# Exploring a minibinder's interface with a WXG100 protein

The target, a WXG100 family type VII secretion target from Streptomyces: MARTFDELVAMQRAADRAHSRVEELRDEYGPPTRTPWTGSRNDSYESAWHTWRTLAQEVQAAITTHAAEQGTARSQVESDVKKAARHPGAGG

The starting binder, an 89-residue miniprotein: MDKELEKILEGLVKDKKEMSNEEEVEFAKKVKSKMGKYFVKNGIKSEEEVEEIINLAEKLMMKYGVEPDRKLMKLYIALEEILEELKKQ

Modelled complex:
Amino acid sequence: MARTFDELVAMQRAADRAHSRVEELRDEYGPPTRTPWTGSRNDSYESAWHTWRTLAQEVQAAITTHAAEQGTARSQVESDVKKAARHPGAGG
Amino acid sequence: MDKELEKILEGLVKDKKEMSNEEEVEFAKKVKSKMGKYFVKNGIKSEEEVEEIINLAEKLMMKYGVEPDRKLMKLYIALEEILEELKKQ
């Protein structure tokens, strides 16, 4: 089933929120080289990391497929999707 | 098109062997040395640029059949440390 551009944007926004979660944990825990993290903090960070990478891989694959279906350069589709995802108010 | 970046990342991620804890420490040092120079030379200073590097490294690891989960995470942590250090200049 072909994905629309709006669906790609939604997927990119989900990946971006997961990335923000990874950054939030790093900000809370501080750099691990300065203060080693506890086992539970390592587990939480690794879980958030894996969620982000899974979603990122999925949207990247979907962008590739969409670009091929449209006959459009992958880099153009990726740029457009990422730009649209950065405007959360535009989509309501 | 970022041939220098691709070459550096290939050198860092090509090895399929899982790293011991000691090897992870050495990996982080190697990343900070090589990628730190790259960041300075090319003016890398944003989270978006770090994400692009991670996406490329992941693609390269898949190309070489390297399991990307843990090694890619360790790469990311080291890159974020570089970025933090440069912002504190």

The site on the target is mostly helical. It offers the aromatic rings of Tyr45, Trp49 and Trp52, charged residues including Glu23, Arg26, Glu46 and Arg53, and a loop bearing Pro32 and Thr33. The starting binder meets it through helices 3 and 4.

All structures and effects on binding described here are computed, not measured. Every substitution is in the binder, and each mutant is compared with its parent, the best design up to that point.

## Glu58→Asp, Met73→Gln and Glu81→Leu

Q: Glu58 pairs with target Arg53 and hydrogen-bonds to Gln57, Met73 rests on target Tyr45, Glu46 and Trp49, and Glu81 hydrogen-bonds to target Thr33. What happens when all three change?

A: Predicted affinity decreases, and the parent stays. The mutant has no reliable docked position, so the cause cannot be traced to one substitution.

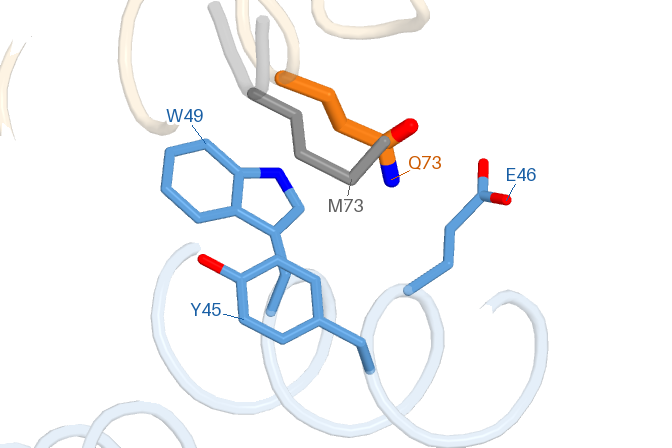
Met73→Gln overlaid on the parent's pose, with the old side chain gray, the new one orange, and target Tyr45, Glu46 and Trp49 blue. Throughout, dashed lines are the polar contacts of just the one model drawn; a bond that most other predictions lack is treated as absent in the text.

## Glu47→Tyr and Glu52→Ser

Q: Glu47 lies near the like charge of target Glu23, while Glu52 has no steady partner. Does removing both acids matter?

A: Predicted binding is essentially unchanged, and neither substitution is kept. Tyr47 only grazes target His19, and binder Glu80 loses its packing against target Arg26.

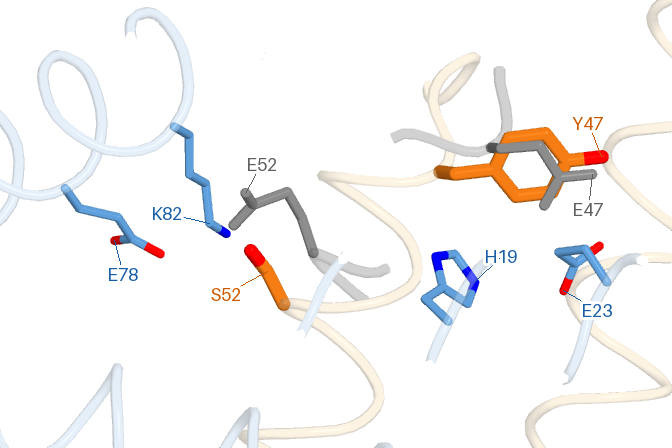
Glu47→Tyr and Glu52→Ser with target His19, Glu23, Glu78 and Lys82.

## Asp69→Leu

Q: Asp69, on helix 4, sits close to another acid, target Glu46. How does a hydrophobic residue fare here?

A: The calculation shows no clear preference, so Asp69 remains. Leu69 removes the like-charge pairing and lies against target Trp49 and His50, contacts that leave the lack of gain unexplained.

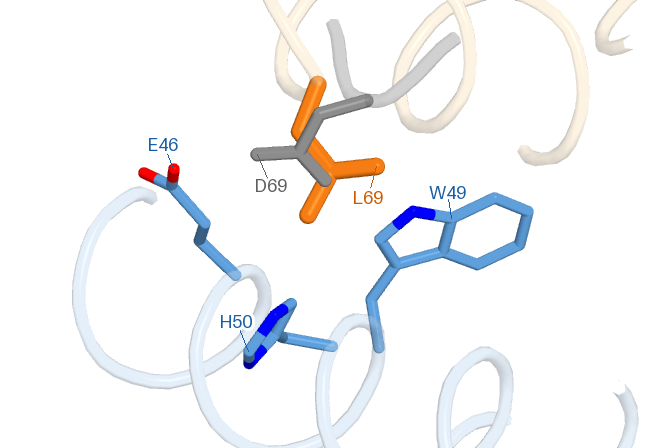
Asp69→Leu with target Glu46, Trp49 and His50.

## Met73→Glu

Q: Met73 extends from helix 4 onto target Tyr45, Glu46 and Trp49. What does an acid of similar length do?

A: It is predicted to destabilize the complex and is dropped. Glu73 touches the same residues but brings negative charge near target Glu46. This largely aromatic patch probably prefers a nonpolar partner.

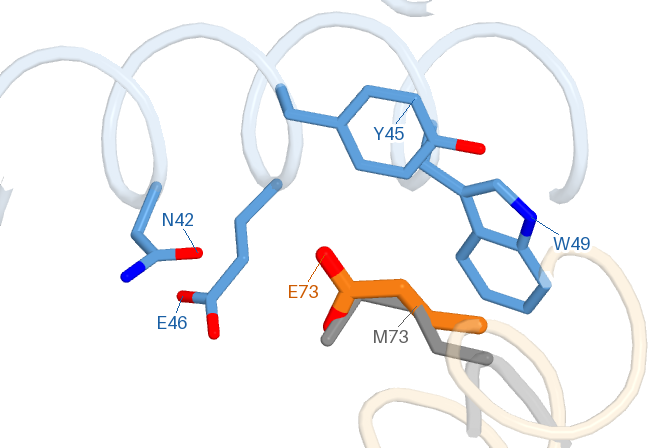
Met73→Glu with target Asn42, Tyr45, Glu46 and Trp49.

## Glu48→Gln and Ile54→Tyr

Q: On helix 3, Glu48 forms a salt bridge with target Arg86, and Ile54 brushes target Trp49 and Arg53. What follows from neutralizing one and enlarging the other?

A: Predicted binding is reduced, and the parent stands. Tyr54 packs against both target residues and hydrogen-bonds to Arg53, but Gln48 loses the bridge. Added contacts need not yield a net gain.

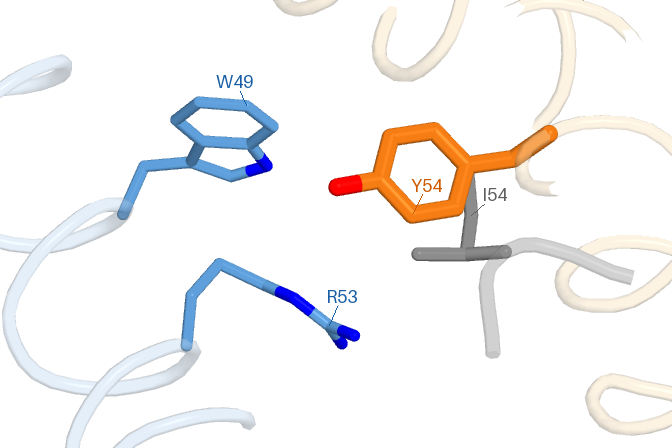
Ile54→Tyr with target Trp49 and Arg53.

## Ile77→Tyr

Q: Ile77, on helix 4, nestles against target Pro32 and Tyr45. How does an aromatic ring compare?

A: Tyrosine is disfavored by the calculation, so Ile77 stays. No dependable binding arrangement emerges, which suggests that this spot between the target's loop and helix suits a compact aliphatic side chain.

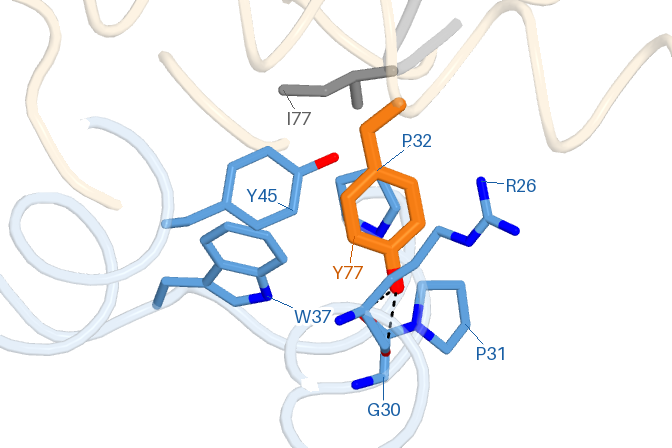
Ile77→Tyr with target Arg26, Pro32, Trp37 and Tyr45.

## Glu48→Asp, Glu51→Met and Glu80→Lys

Q: Glu48 bridges to target Arg86, Glu51 skims target Trp52, and Glu80 leans on target Arg26. What comes of shortening the first, making the second nonpolar and reversing the charge of the third?

A: Predicted affinity increases greatly, and this mutant becomes the parent. Met51 packs against target Trp52, and Lys80 forms a salt bridge with target Glu23 despite lying against the positive Arg26. Asp48 has no steady contact.

Elsewhere, binder Glu24 and Tyr76 gain hydrogen bonds to target Asn42 and Glu23, respectively, while binder Asn55 loses its bond to target Arg53. The new packing and charge pairing are plausible causes, though no substitution is tested alone.

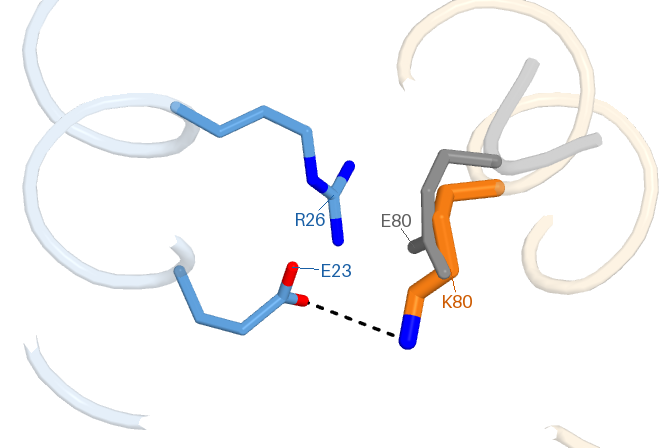
Glu80→Lys with target Glu23 and Arg26.

## Met51→Trp and Tyr76→Arg

Q: Met51 contacts target Trp52. Tyr76 hydrogen-bonds to target His19 and Glu23 and lies against Trp49 and Trp52. What if position 51 gains a ring and position 76 trades its ring for a charge?

A: The predicted loss is large, and the parent is retained. Trp51 spreads onto target Arg53, Ala56 and Gln57. Arg76 bonds with target His19, Tyr45 and Glu23, but gives up both tryptophans and approaches the positive Arg26. Polar contacts may be a poor replacement for that aromatic packing.

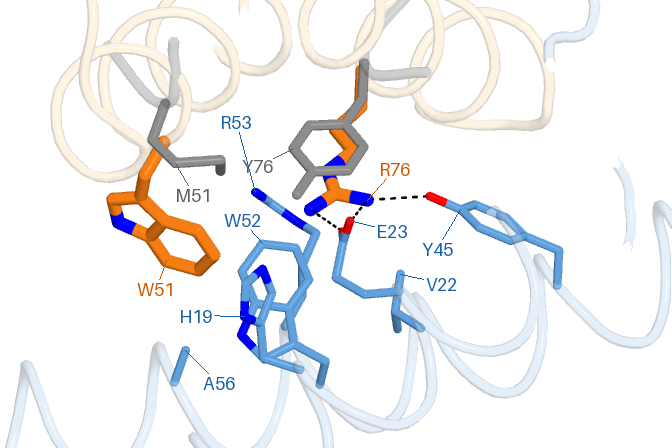
Tyr76→Arg and Met51→Trp with target His19, Glu23, Tyr45, Trp52 and Arg53.

## Glu67→Tyr, Tyr76→Gln and Ile77→Glu

Q: Glu67, in a loop, has no steady partner. Tyr76 touches target His19, Glu23, Trp49 and Trp52, and Ile77 now meets target Arg26, Pro32, Trp37 and Tyr45. How does this combination fare?

A: Predicted binding is sharply reduced, and the mutant is discarded. It cannot be placed confidently on the target, possibly because two neighboring packing residues become strongly polar together.

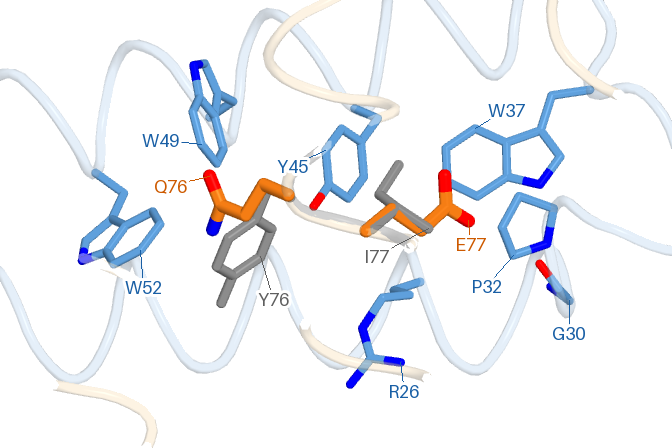
Tyr76→Gln and Ile77→Glu overlaid on the parent's pose, with target Arg26, Pro32, Trp37, Tyr45, Trp49 and Trp52.

## Ile54→Tyr, Glu58→Met and Lys80→Glu

Q: In this parent, Ile54 rests on target Trp49, Glu58 has no lasting contact, and Lys80 pairs with target Glu23. What is the effect of replacing them?

A: The calculation strongly disfavors the mutant, so the parent stays. Tyr54 again hydrogen-bonds to target Arg53, Met58 finds no partner, and Glu80 faces target Glu23 with a like charge. Turning attraction into repulsion likely contributes, although Tyr54 may share the blame.

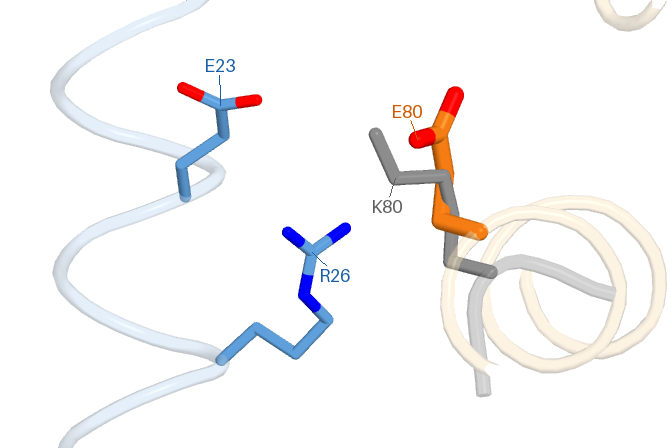
Lys80→Glu with target Glu23 and Arg26.

## Arg70→Ser and Tyr76→Ile

Q: Arg70 touches target Asn42 and bridges to Asp43 and Glu46, while Tyr76 engages target His19, Glu23, Trp49 and Trp52. What do smaller side chains do?

A: Predicted affinity decreases steeply, and neither is adopted. The docking is uncertain, but serine cannot form salt bridges and isoleucine lacks tyrosine's ring and hydroxyl, so either could be responsible.

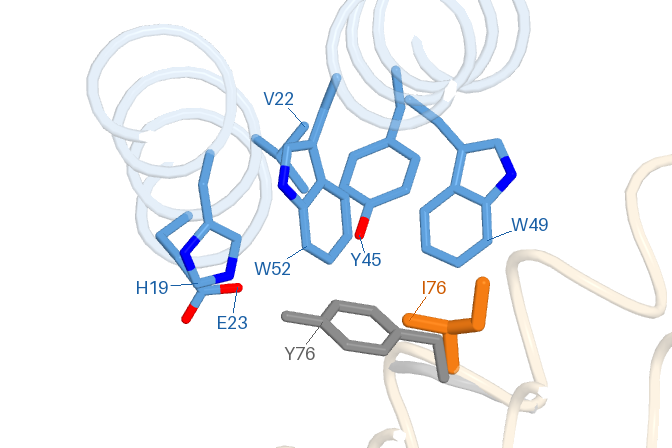
Tyr76→Ile overlaid on the parent's pose, with target His19, Glu23, Trp49 and Trp52.

## Met73→Leu and Tyr76→Ile

Q: Met73 covers target Tyr45, Glu46 and Trp49, one helical turn from Tyr76 with its hydrogen bonds and tryptophan contacts. How do two branched hydrophobic residues compare?

A: They are predicted to destabilize the complex greatly and are set aside. No trustworthy pose results. Hydrophobicity alone seems insufficient, though the effect of Leu73 itself remains unknown.

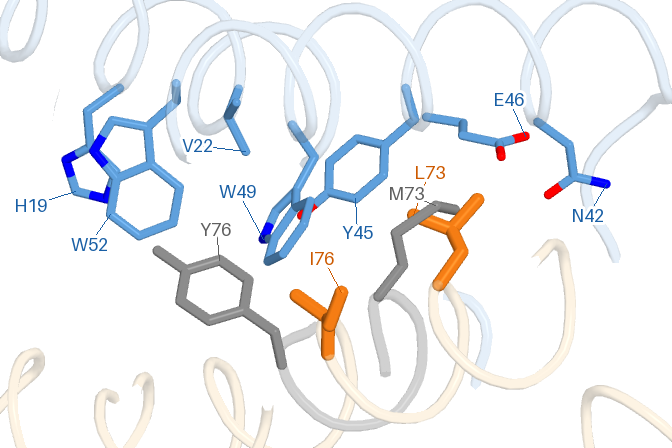
Tyr76→Ile and Met73→Leu with target His19, Tyr45, Glu46, Trp49 and Trp52.

## Arg70→His and Ile77→Phe

Q: Arg70 pairs with target Asp43 and Glu46, and Ile77 sits among target Arg26, Pro32, Trp37 and Tyr45. What happens with rings at both positions?

A: A large predicted loss leaves the parent in place, and the mutant's position is unresolved. Mostly neutral histidine probably forfeits the salt bridges, while phenylalanine may be too bulky, echoing Tyr77.

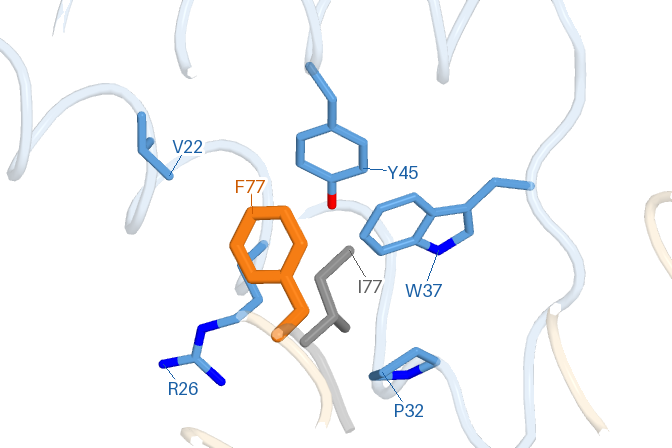
Ile77→Phe with target Val22, Arg26, Pro32, Trp37 and Tyr45.

## Ile77→Leu and Glu84→Asp

Q: Ile77 occupies that same pocket, and Glu84 bridges to target Arg26 while lying near the target acids Glu23 and Asp27. Do two conservative substitutions make a difference?

A: Predicted binding is improved, and both are carried forward. Leu77 keeps the pocket contacts, while Asp84 keeps the bridge without the close like charges. Binder Glu81 also gains a hydrogen bond to the backbone of target Thr33. Less repulsion, a better fit or both may explain the gain.

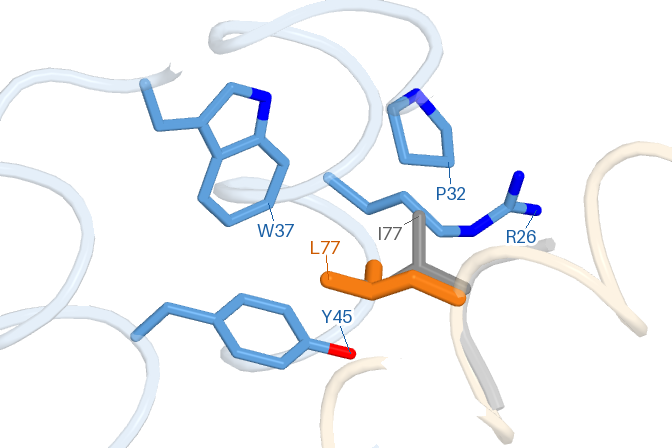
Ile77→Leu with target Arg26, Pro32, Trp37 and Tyr45.

## Asp48→Thr

Q: Asp48 makes only glancing contact with target Lys82. What does a neutral side chain change?

A: Predicted affinity is about level, and Asp48 stays. Thr48 has no steady partner, suggesting that this position contributes little in the current parent.

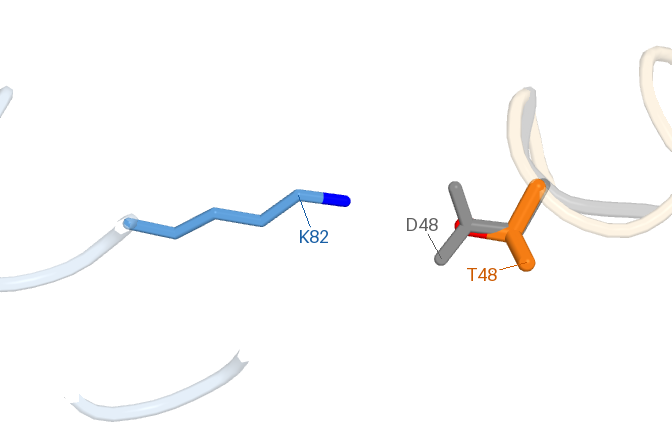
Asp48→Thr with target Lys82.

## Glu22→Lys, Arg70→Lys and Lys80→Arg

Q: Glu22, on helix 2, touches target Pro36. Arg70 bridges to target Asp43 and Glu46, and Lys80 to target Glu23. What do one charge reversal and two charge-preserving swaps produce?

A: They produce a predicted loss and are not kept. Arg80 preserves its bridge, but Lys22 leaves target Pro36 and Lys70 scarcely reaches target Glu46. Position 70 may need arginine's length and forked tip as well as its charge.

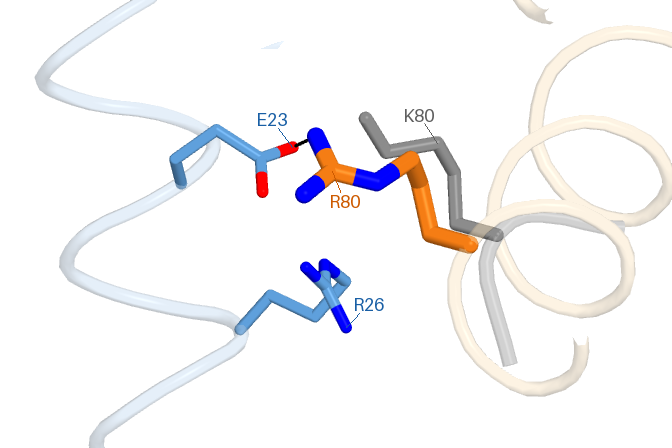
Lys80→Arg with target Glu23 and Arg26.

## Lys74→Tyr

Q: Lys74, on helix 4, hydrogen-bonds to target Asn42. How does tyrosine do in its place?

A: It is favored by the calculation and joins the parent. Tyr74 keeps the hydrogen bond and packs against target Pro32 and Asn42, while binder Arg70 adds packing with target Glu46. The ring's nonpolar surface probably outweighs the contacts lost by binder Glu24, Val25 and Ala28.

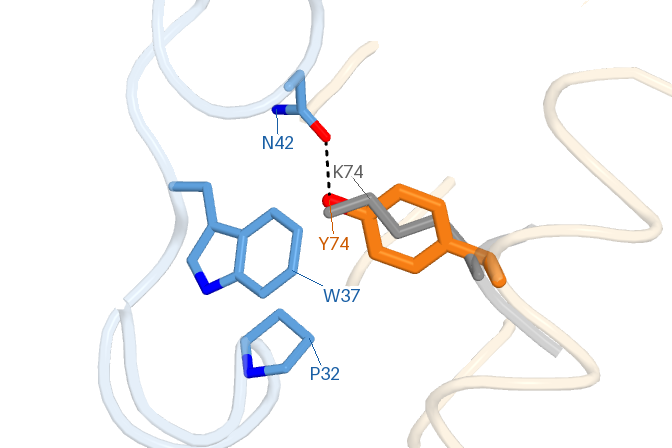
Lys74→Tyr with target Pro32, Trp37 and Asn42.

## Val25→Ala and Arg70→Leu

Q: Val25 rests on target Pro36, and Arg70 combines packing with its bridges to target Asp43 and Glu46. What results from shorter, nonpolar replacements?

A: Predicted affinity decreases, so the parent holds. Ala25 still touches target Pro36 and Leu70 still touches target Glu46, but the bridges vanish and binder Tyr74 stops packing against target Asn42. The missing charge is the likelier cause.

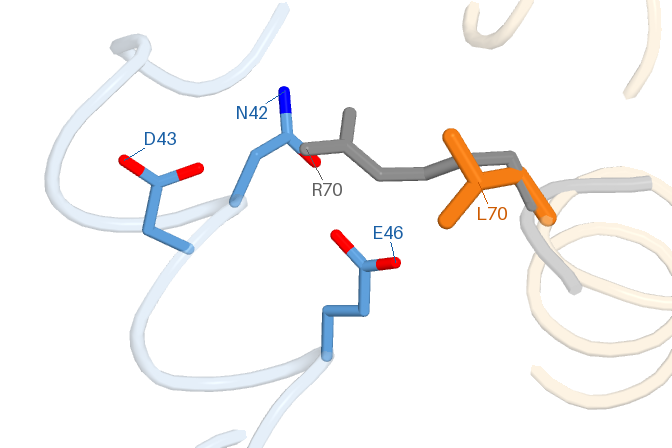
Arg70→Leu with target Asn42, Asp43 and Glu46.

## Ala28→Met and Asp84→Gln

Q: Ala28 lightly touches target Thr33, and Asp84 pairs with target Arg26. How do longer, uncharged side chains fare?

A: Predicted binding is reduced, and the parent is kept. Met28 reaches target Pro32, but Gln84 offers Arg26 only a hydrogen bond. Binder Tyr74 loses target Pro32, and binder Arg70 loses target Asn42 and Asp43. Competition for the proline or the lost salt bridges could account for the result.

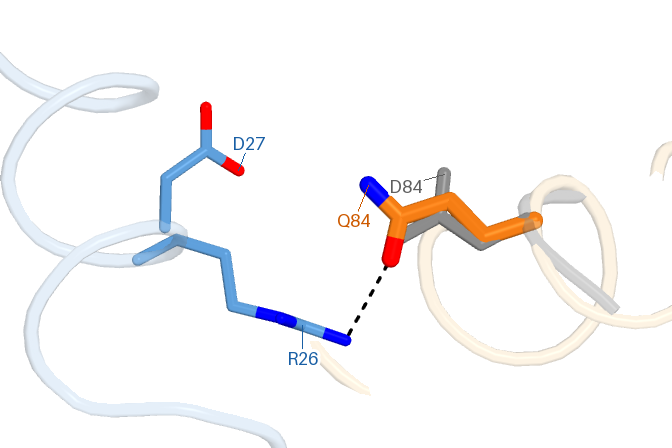
Asp84→Gln with target Arg26 and Asp27.

## The resulting design

The best design overall is the Lys74→Tyr mutant, which also inherits Glu48→Asp, Glu51→Met, Ile77→Leu, Glu80→Lys and Glu84→Asp. Its predicted binding is far better than that of the starting binder, and its interface is modelled with confidence.

Its sequence: MDKELEKILEGLVKDKKEMSNEEEVEFAKKVKSKMGKYFVKNGIKSEDEVMEIINLAEKLMMKYGVEPDRKLMYLYLALKEILDELKKQ

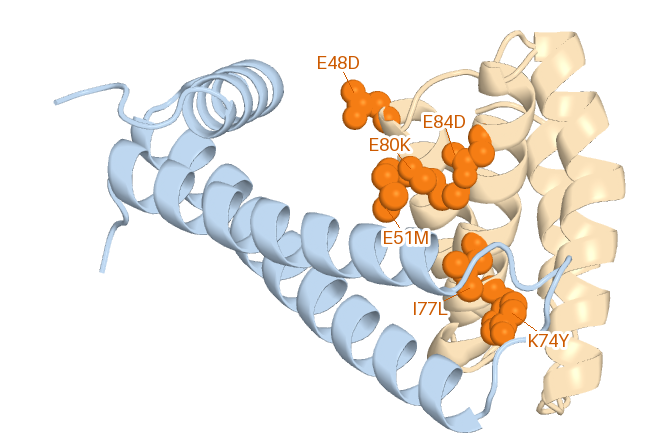
The whole final complex, with the target pale blue, the binder pale orange, and side chains that differ from the start as orange spheres.

## What this target wants from a binder

The predictions favor an interface carried by binder helix 4, with a largely nonpolar center. Met73 covers target Tyr45 and Trp49, and a compact aliphatic residue at 77 fits against target Pro32 and Trp37. Tyrosines at 74 and 76 supply packing and hydrogen bonds together, while Met51 reaches from helix 3 to target Trp52.

Around that center, the calculations favor complementary charges: arginine at 70 for target Asp43 and Glu46, lysine at 80 for target Glu23, and aspartate at 84 for target Arg26. Only the gain from Tyr74 is isolated by a single substitution, so credit for the other gains is shared.

The clearest things to avoid, judging by the predictions, are glutamate at 73 and tyrosine at 77. Combined mutants also argue against phenylalanine or an acid at 77, an acid at 80, and replacing binder Arg70 or Tyr76.